# Designing a minibinder for a bacterial Rrf2 family transcriptional regulator

The target, an Rrf2 family transcriptional regulator: MKLSTKTRYGTRIIIELALQLNKGAIQVSKISSSQKIPVKYLEQLLRTLKQAGLVKSVRGPKGGHLLVKNPEEIFLGEIVRLFEGQTDLVACVSSPETCEMAADCLVREAWYDATSVLYEKLDNISIADLIQSNGKYNPAACVSR

The starting binder: SSFIENLSPDDFDGIFRAMEIVEGAPPDEAYRMLRELRKKFPDDPDMKEIVDELEKSVDARAQ

Predicted complex (target, then binder):
Amino acid sequence: MKLSTKTRYGTRIIIELALQLNKGAIQVSKISSSQKIPVKYLEQLLRTLKQAGLVKSVRGPKGGHLLVKNPEEIFLGEIVRLFEGQTDLVACVSSPETCEMAADCLVREAWYDATSVLYEKLDNISIADLIQSNGKYNPAACVSR
Amino acid sequence: SSFIENLSPDDFDGIFRAMEIVEGAPPDEAYRMLRELRKKFPDDPDMKEIVDELEKSVDARAQ
């Protein structure tokens, strides 16, 4: 499985807003420079995040974007579902074949179980978990592999 | 690369799709696609920024 660029960038936007949580509304230009996403594309992703109720806009000279919820209440699973679509990590999850093809049925059940475990895991990783300095998801560990 | 040839700068889903294809391609193919993108959008500063960042990503995995 390979996550879309929209999912990856959408997640980075949420992380940036979470890192800046105590600094008020964050301007698009700040997110753009920090995440290396041109403003034009960033605004498209922000629209999706706002429509989903994850981000809100604030008007005025110090306006910008804010998270609607605390980072501890935002989970990777909901972000992945938002950008990847409603259901289909693996096609056979929604359309299992009959047991007339018993070998194929056994393989599809394994994919179904793996898909379920994947989303169960993602639904238990909050944005707060990702931004913790000494947390399990240390940024330095991603570089050193 | 016919996907890149038919790409419009206003097709945001297509742009994001092109980025996925480049990031998933072997480094030699990824560099070729990046050259195609630069040629197709030579005066688009947003595309230039995207291509520059993609190139850095490809450089990192080309070792």

All structures and binding effects here are model predictions, not experimental findings.

## The surface around target Tyr41 and Lys6

Problem: In your opinion, does Phe12→Leu push the binder's predicted affinity up or down?

Solution: Down. Phe12, in binder helix 1, rests against target Lys40, Tyr41 and Gln44. Leucine may cover this patch less well, though the variant has no reliable modelled pose. The starting sequence remains the working design.

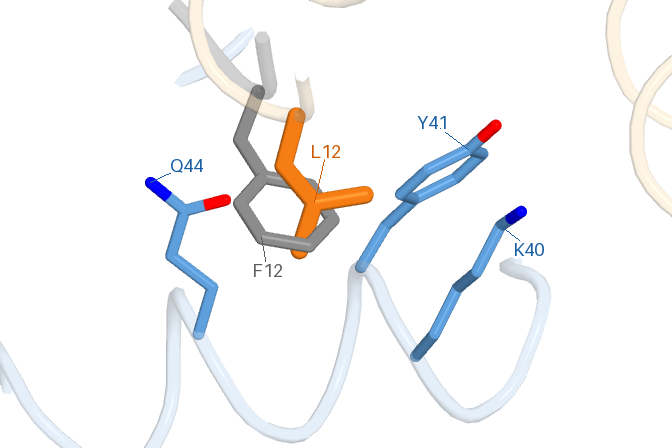
Phe12→Leu beside target Lys40, Tyr41 and Gln44, with the old side chain gray, the new one orange and target residues blue. Only one of the repeated predictions is pictured each time, with dashes for its possible hydrogen bonds; only those that persist from model to model count as bonds in the text.

Problem: What happens to predicted affinity when Glu49→Ser and Ile50→Met enter binder helix 3 together?

Solution: It holds about steady. Serine only grazes target Pro38, where glutamate packs, and methionine keeps isoleucine's contact with target Tyr41 but loses Pro38. The pair seems tolerated, but neither substitution is kept.

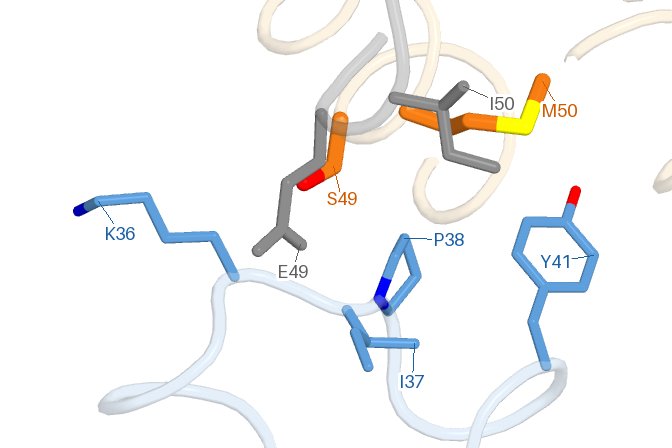
Glu49→Ser and Ile50→Met near target Lys36, Ile37, Pro38 and Tyr41.

Problem: Can Asp13→Tyr be regarded as beneficial for predicted binding?

Solution: No, it is strongly detrimental. Asp13, in binder helix 1, forms a salt bridge with target Lys6. A neutral ring cannot replace that charge pairing, which may be why the variant docks uncertainly.

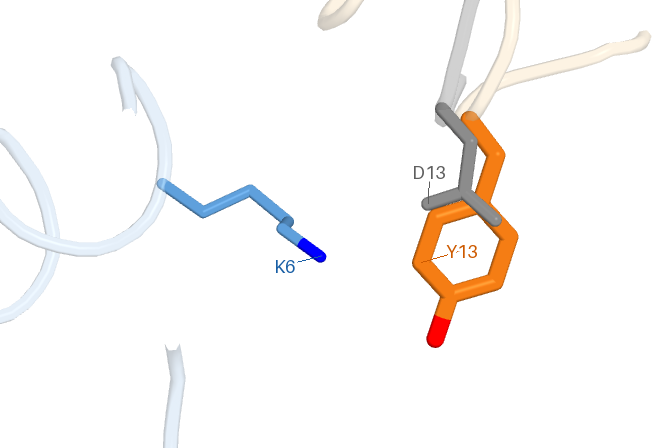
Asp13→Tyr beside target Lys6.

Problem: Describe the change in predicted affinity resulting from Asp46→Glu.

Solution: Predicted affinity falls. Asp46, in binder helix 3, lies against target Pro38 and Lys40. Glutamate preserves the charge, so its extra length is the likely difficulty, though no dependable pose confirms this.

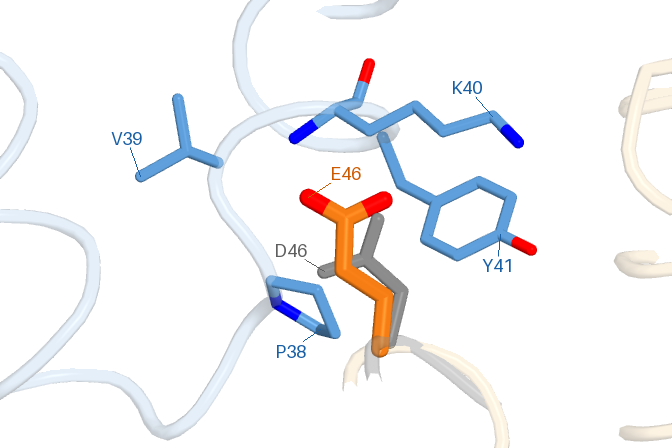
Asp46→Glu, overlaid on the working design's pose, near target Pro38, Lys40 and Tyr41.

## The Thr5 and Pro38 regions of the target

Problem: Would you expect Glu20→Met to move affinity up or down?

Solution: Sharply down, in the prediction. Glu20, in binder helix 1, touches target Ser4 and Thr5 and hydrogen bonds to the Thr5 backbone. Methionine is a poor hydrogen bond acceptor and probably forfeits this anchor; its placement is unresolved.

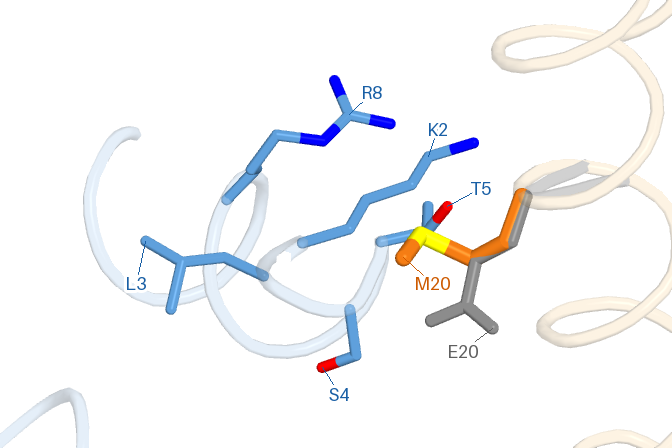
Glu20→Met, overlaid on the working design's pose, near target Ser4, Thr5 and Arg8.

Problem: What happens to computed affinity when Phe12→Ser is introduced?

Solution: It falls, and no trustworthy pose emerges. Small, polar serine offers little surface to target Lys40, Tyr41 and Gln44. Since leucine also loses ground, the broad aromatic ring seems to matter beyond simple hydrophobicity.

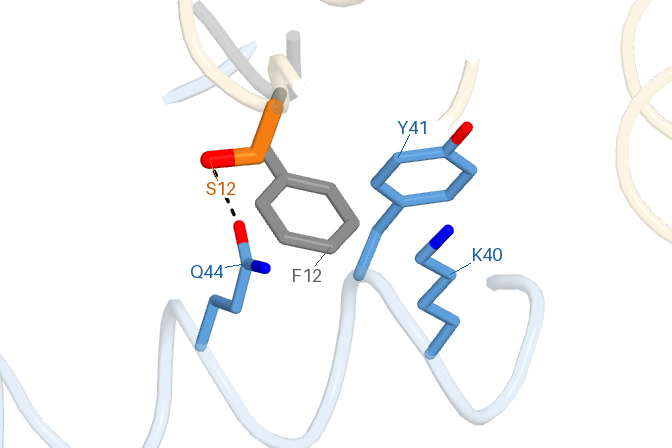
Phe12→Ser beside target Lys40, Tyr41 and Gln44.

Problem: Is Asp46→Val beneficial for modelled engagement of the target?

Solution: No, it is detrimental. Valine removes a negative charge beside target Lys40, and its own contacts are uncertain. Together with the glutamate result, this suggests that both charge and short reach count here.

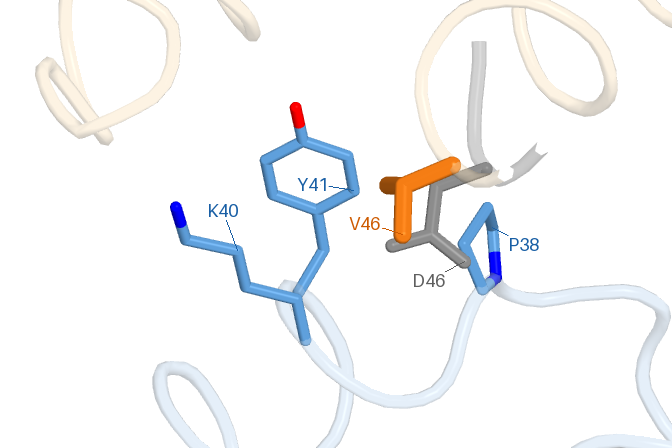
Asp46→Val near target Pro38, Lys40 and Tyr41.

Problem: Describe how predicted affinity responds to Glu20→Asp.

Solution: It rises greatly. Aspartate keeps the contact with target Ser4 and the hydrogen bond to the Thr5 backbone, and adds one to the Thr5 side chain. The shorter acid apparently positions its carboxylate better, outweighing a lost salt bridge between binder Glu23 and target Arg8. Asp20 joins the working design.

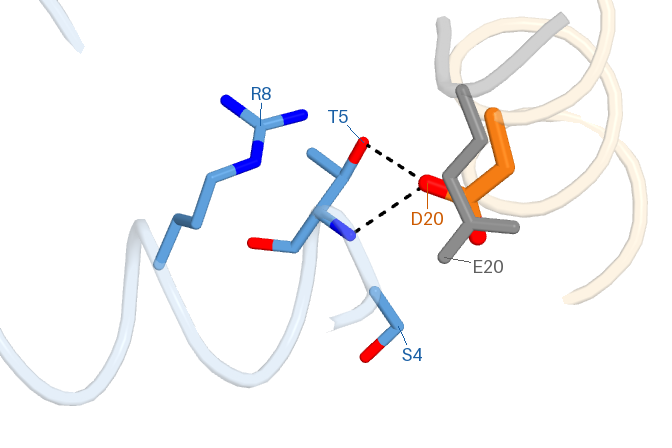
Glu20→Asp beside target Ser4, Thr5 and Arg8.

Problem: Do you think Ile50→Val pushes modelled affinity up or down?

Solution: Up. Valine, like isoleucine, nestles against target Pro38 and Tyr41. Binder Met19 and Asp46 now also reach Tyr41, while Met19 leaves target Tyr9. The smaller side chain may let its neighbors settle closer to Tyr41. Val50 is carried forward.

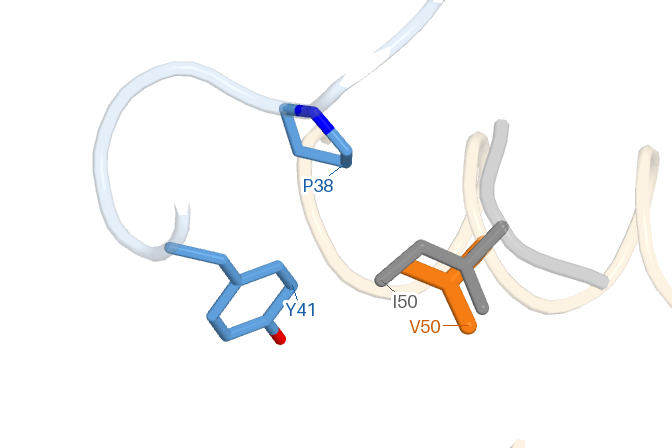
Ile50→Val beside target Pro38 and Tyr41.

Problem: What happens to predicted affinity when Asp20→Glu is introduced?

Solution: It falls steeply, leaving no reliable pose. The longer acid presumably disturbs aspartate's hydrogen bonding to target Thr5, so the preference for Asp20 holds with Val50 present too.

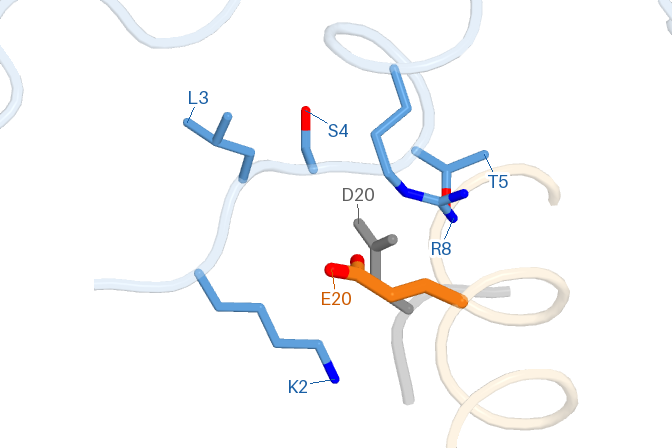
Asp20→Glu near target Ser4, Thr5 and Arg8.

## The target's Lys36–Pro38 loop and nearby helices

Problem: Can Ile15→Val with Glu49→Gln be regarded as beneficial for predicted binding?

Solution: Yes, the pair is beneficial. Val15, in binder helix 1, retains contact with target Tyr41, while Gln49 reaches target Ile37 as well as Pro38. The backbone of binder Pro9 gains a hydrogen bond to Tyr41, and binder Asp10 replaces binder Asp44 in a salt bridge with target Lys40. Binder Phe16 trades target Tyr9 for Ile37, and binder Met19 leaves Tyr41. The interface seems to reseat, and neither substitution can take sole credit. Both enter the working design.

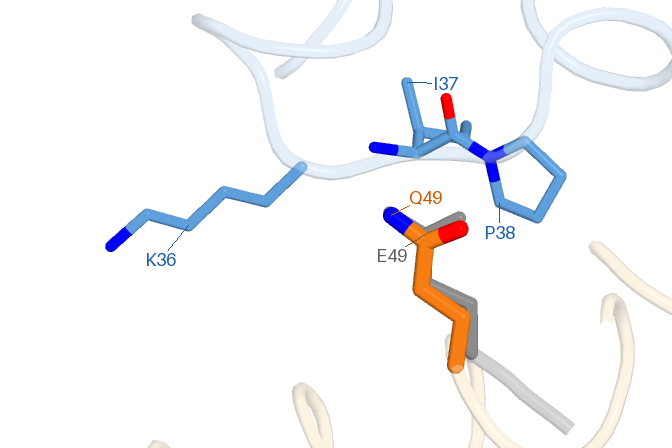
Glu49→Gln beside target Lys36, Ile37 and Pro38.

Problem: Describe the effect of Asp13→Gln on predicted affinity.

Solution: It drops sharply, and the pose becomes uncertain. Glutamine can hydrogen bond but cannot form a salt bridge with target Lys6. As with tyrosine, the missing charge is a plausible cause.

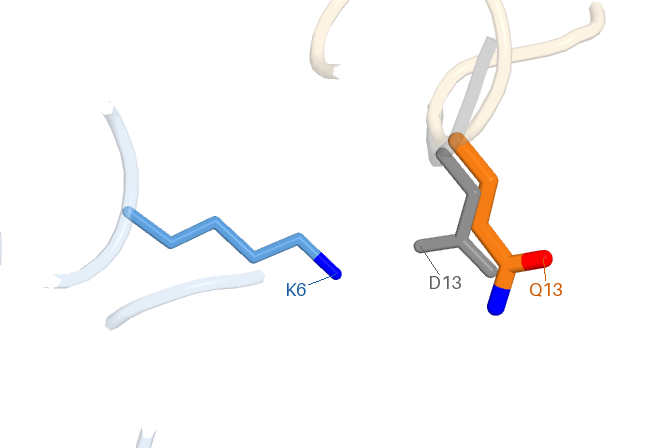
Asp13→Gln, overlaid on the working design's pose, beside target Lys6.

Problem: In your view, does Val15→Trp send computed affinity up or down?

Solution: Far down. Tryptophan still touches target Tyr41, as binder Met19 now does. However, binder Pro9, Asp10 and Phe16 lose their respective contacts with target Tyr41, Lys40 and Ile37. The bulky indole probably shifts the binder out of its close fit.

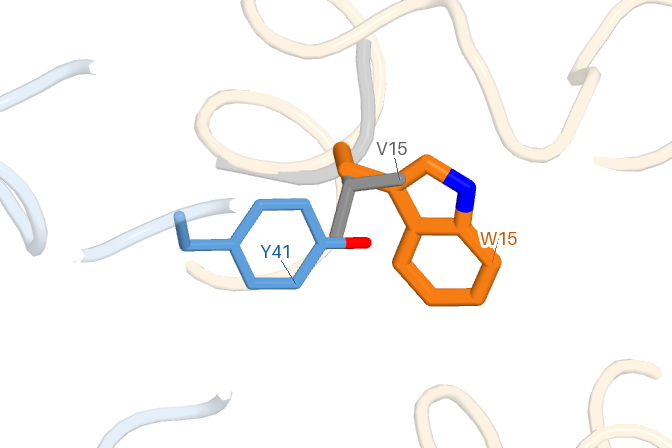
Val15→Trp beside target Tyr41.

Problem: What happens to modelled affinity when Asp13→Ala and Asp46→Ile are introduced together?

Solution: It falls heavily, with no dependable pose. In the working design these aspartates form salt bridges with target Lys6 and Lys40, respectively, and nonpolar replacements can make neither. The loss cannot be apportioned between them.

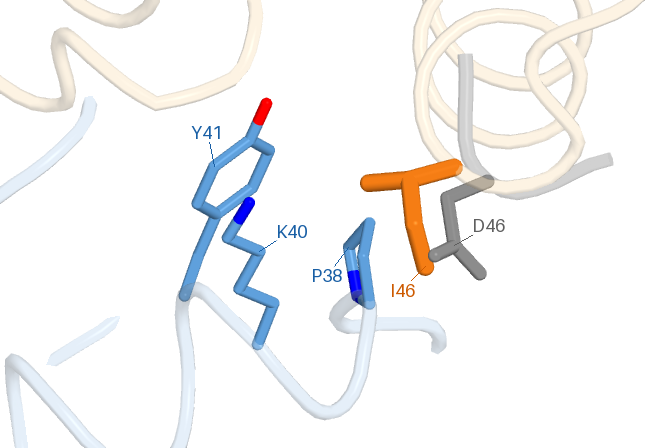
Asp46→Ile near target Pro38, Lys40 and Tyr41.

Problem: Is Gln49→Met beneficial for predicted engagement of the target?

Solution: No, it is essentially inconsequential. Methionine keeps the contacts with target Ile37 and Pro38 and adds Lys36, but extra packing here apparently earns little. Gln49 stays.

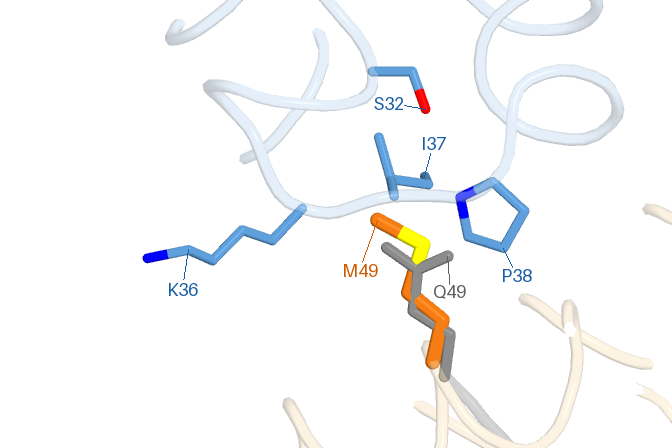
Gln49→Met near target Lys36, Ile37 and Pro38.

Problem: Describe the change in predicted affinity from Phe12→Ile with Val50→Lys.

Solution: Predicted affinity falls greatly. Ile12 still meets target Lys40, Tyr41 and Gln44, but Lys50 abandons target Pro38 and Tyr41 to lie against target Tyr9 and hydrogen bond with it. Binder Asp13 gains a hydrogen bond to Gln44, and binder Phe16 and Met19 reach Tyr9 and Tyr41, respectively. Meanwhile, the binder loses the same Pro9, Asp10 and Phe16 contacts as with Trp15. The missing ring, the long charged side chain or both could be responsible.

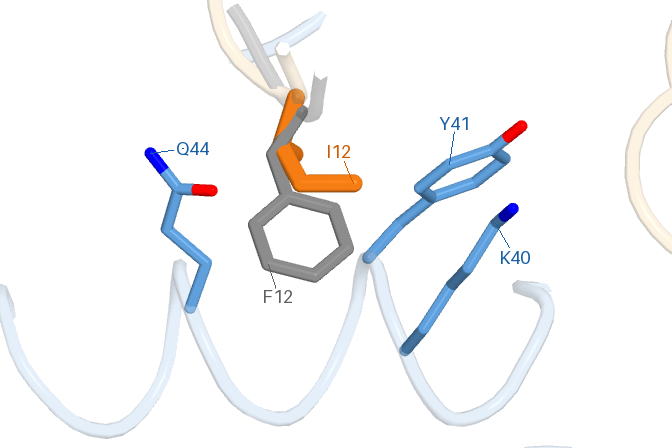
Phe12→Ile beside target Lys40, Tyr41 and Gln44.

## The whole interface

The best design carries Ile15→Val, Glu20→Asp, Glu49→Gln and Ile50→Val. Its interface is confidently modelled, and it is predicted to bind far better than the start.

Its sequence: SSFIENLSPDDFDGVFRAMDIVEGAPPDEAYRMLRELRKKFPDDPDMKQVVDELEKSVDARAQ

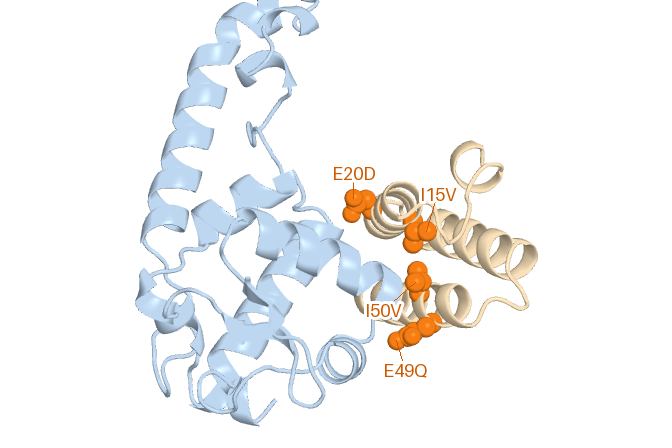
The final complex, with the target pale blue, the binder pale orange and side chains that differ from the start as orange spheres.

The predictions favor aspartates at three binder positions: Asp20 to hydrogen bond with target Thr5, Asp13 to pair with target Lys6, and Asp46 to pair with target Lys40. Around target Tyr41 they favor aromatic Phe12 and compact hydrophobic residues at binder positions 15 and 50, although Val15 is only introduced alongside Gln49. Binder Phe16 also packs broadly but is never varied, and position 49 appears tolerant.

The predictions argue against neutralizing those aspartates, lengthening the acids at 20 or 46, removing the ring at 12, or placing tryptophan at 15. Lysine at 50 is suspect too, though it is never tested alone.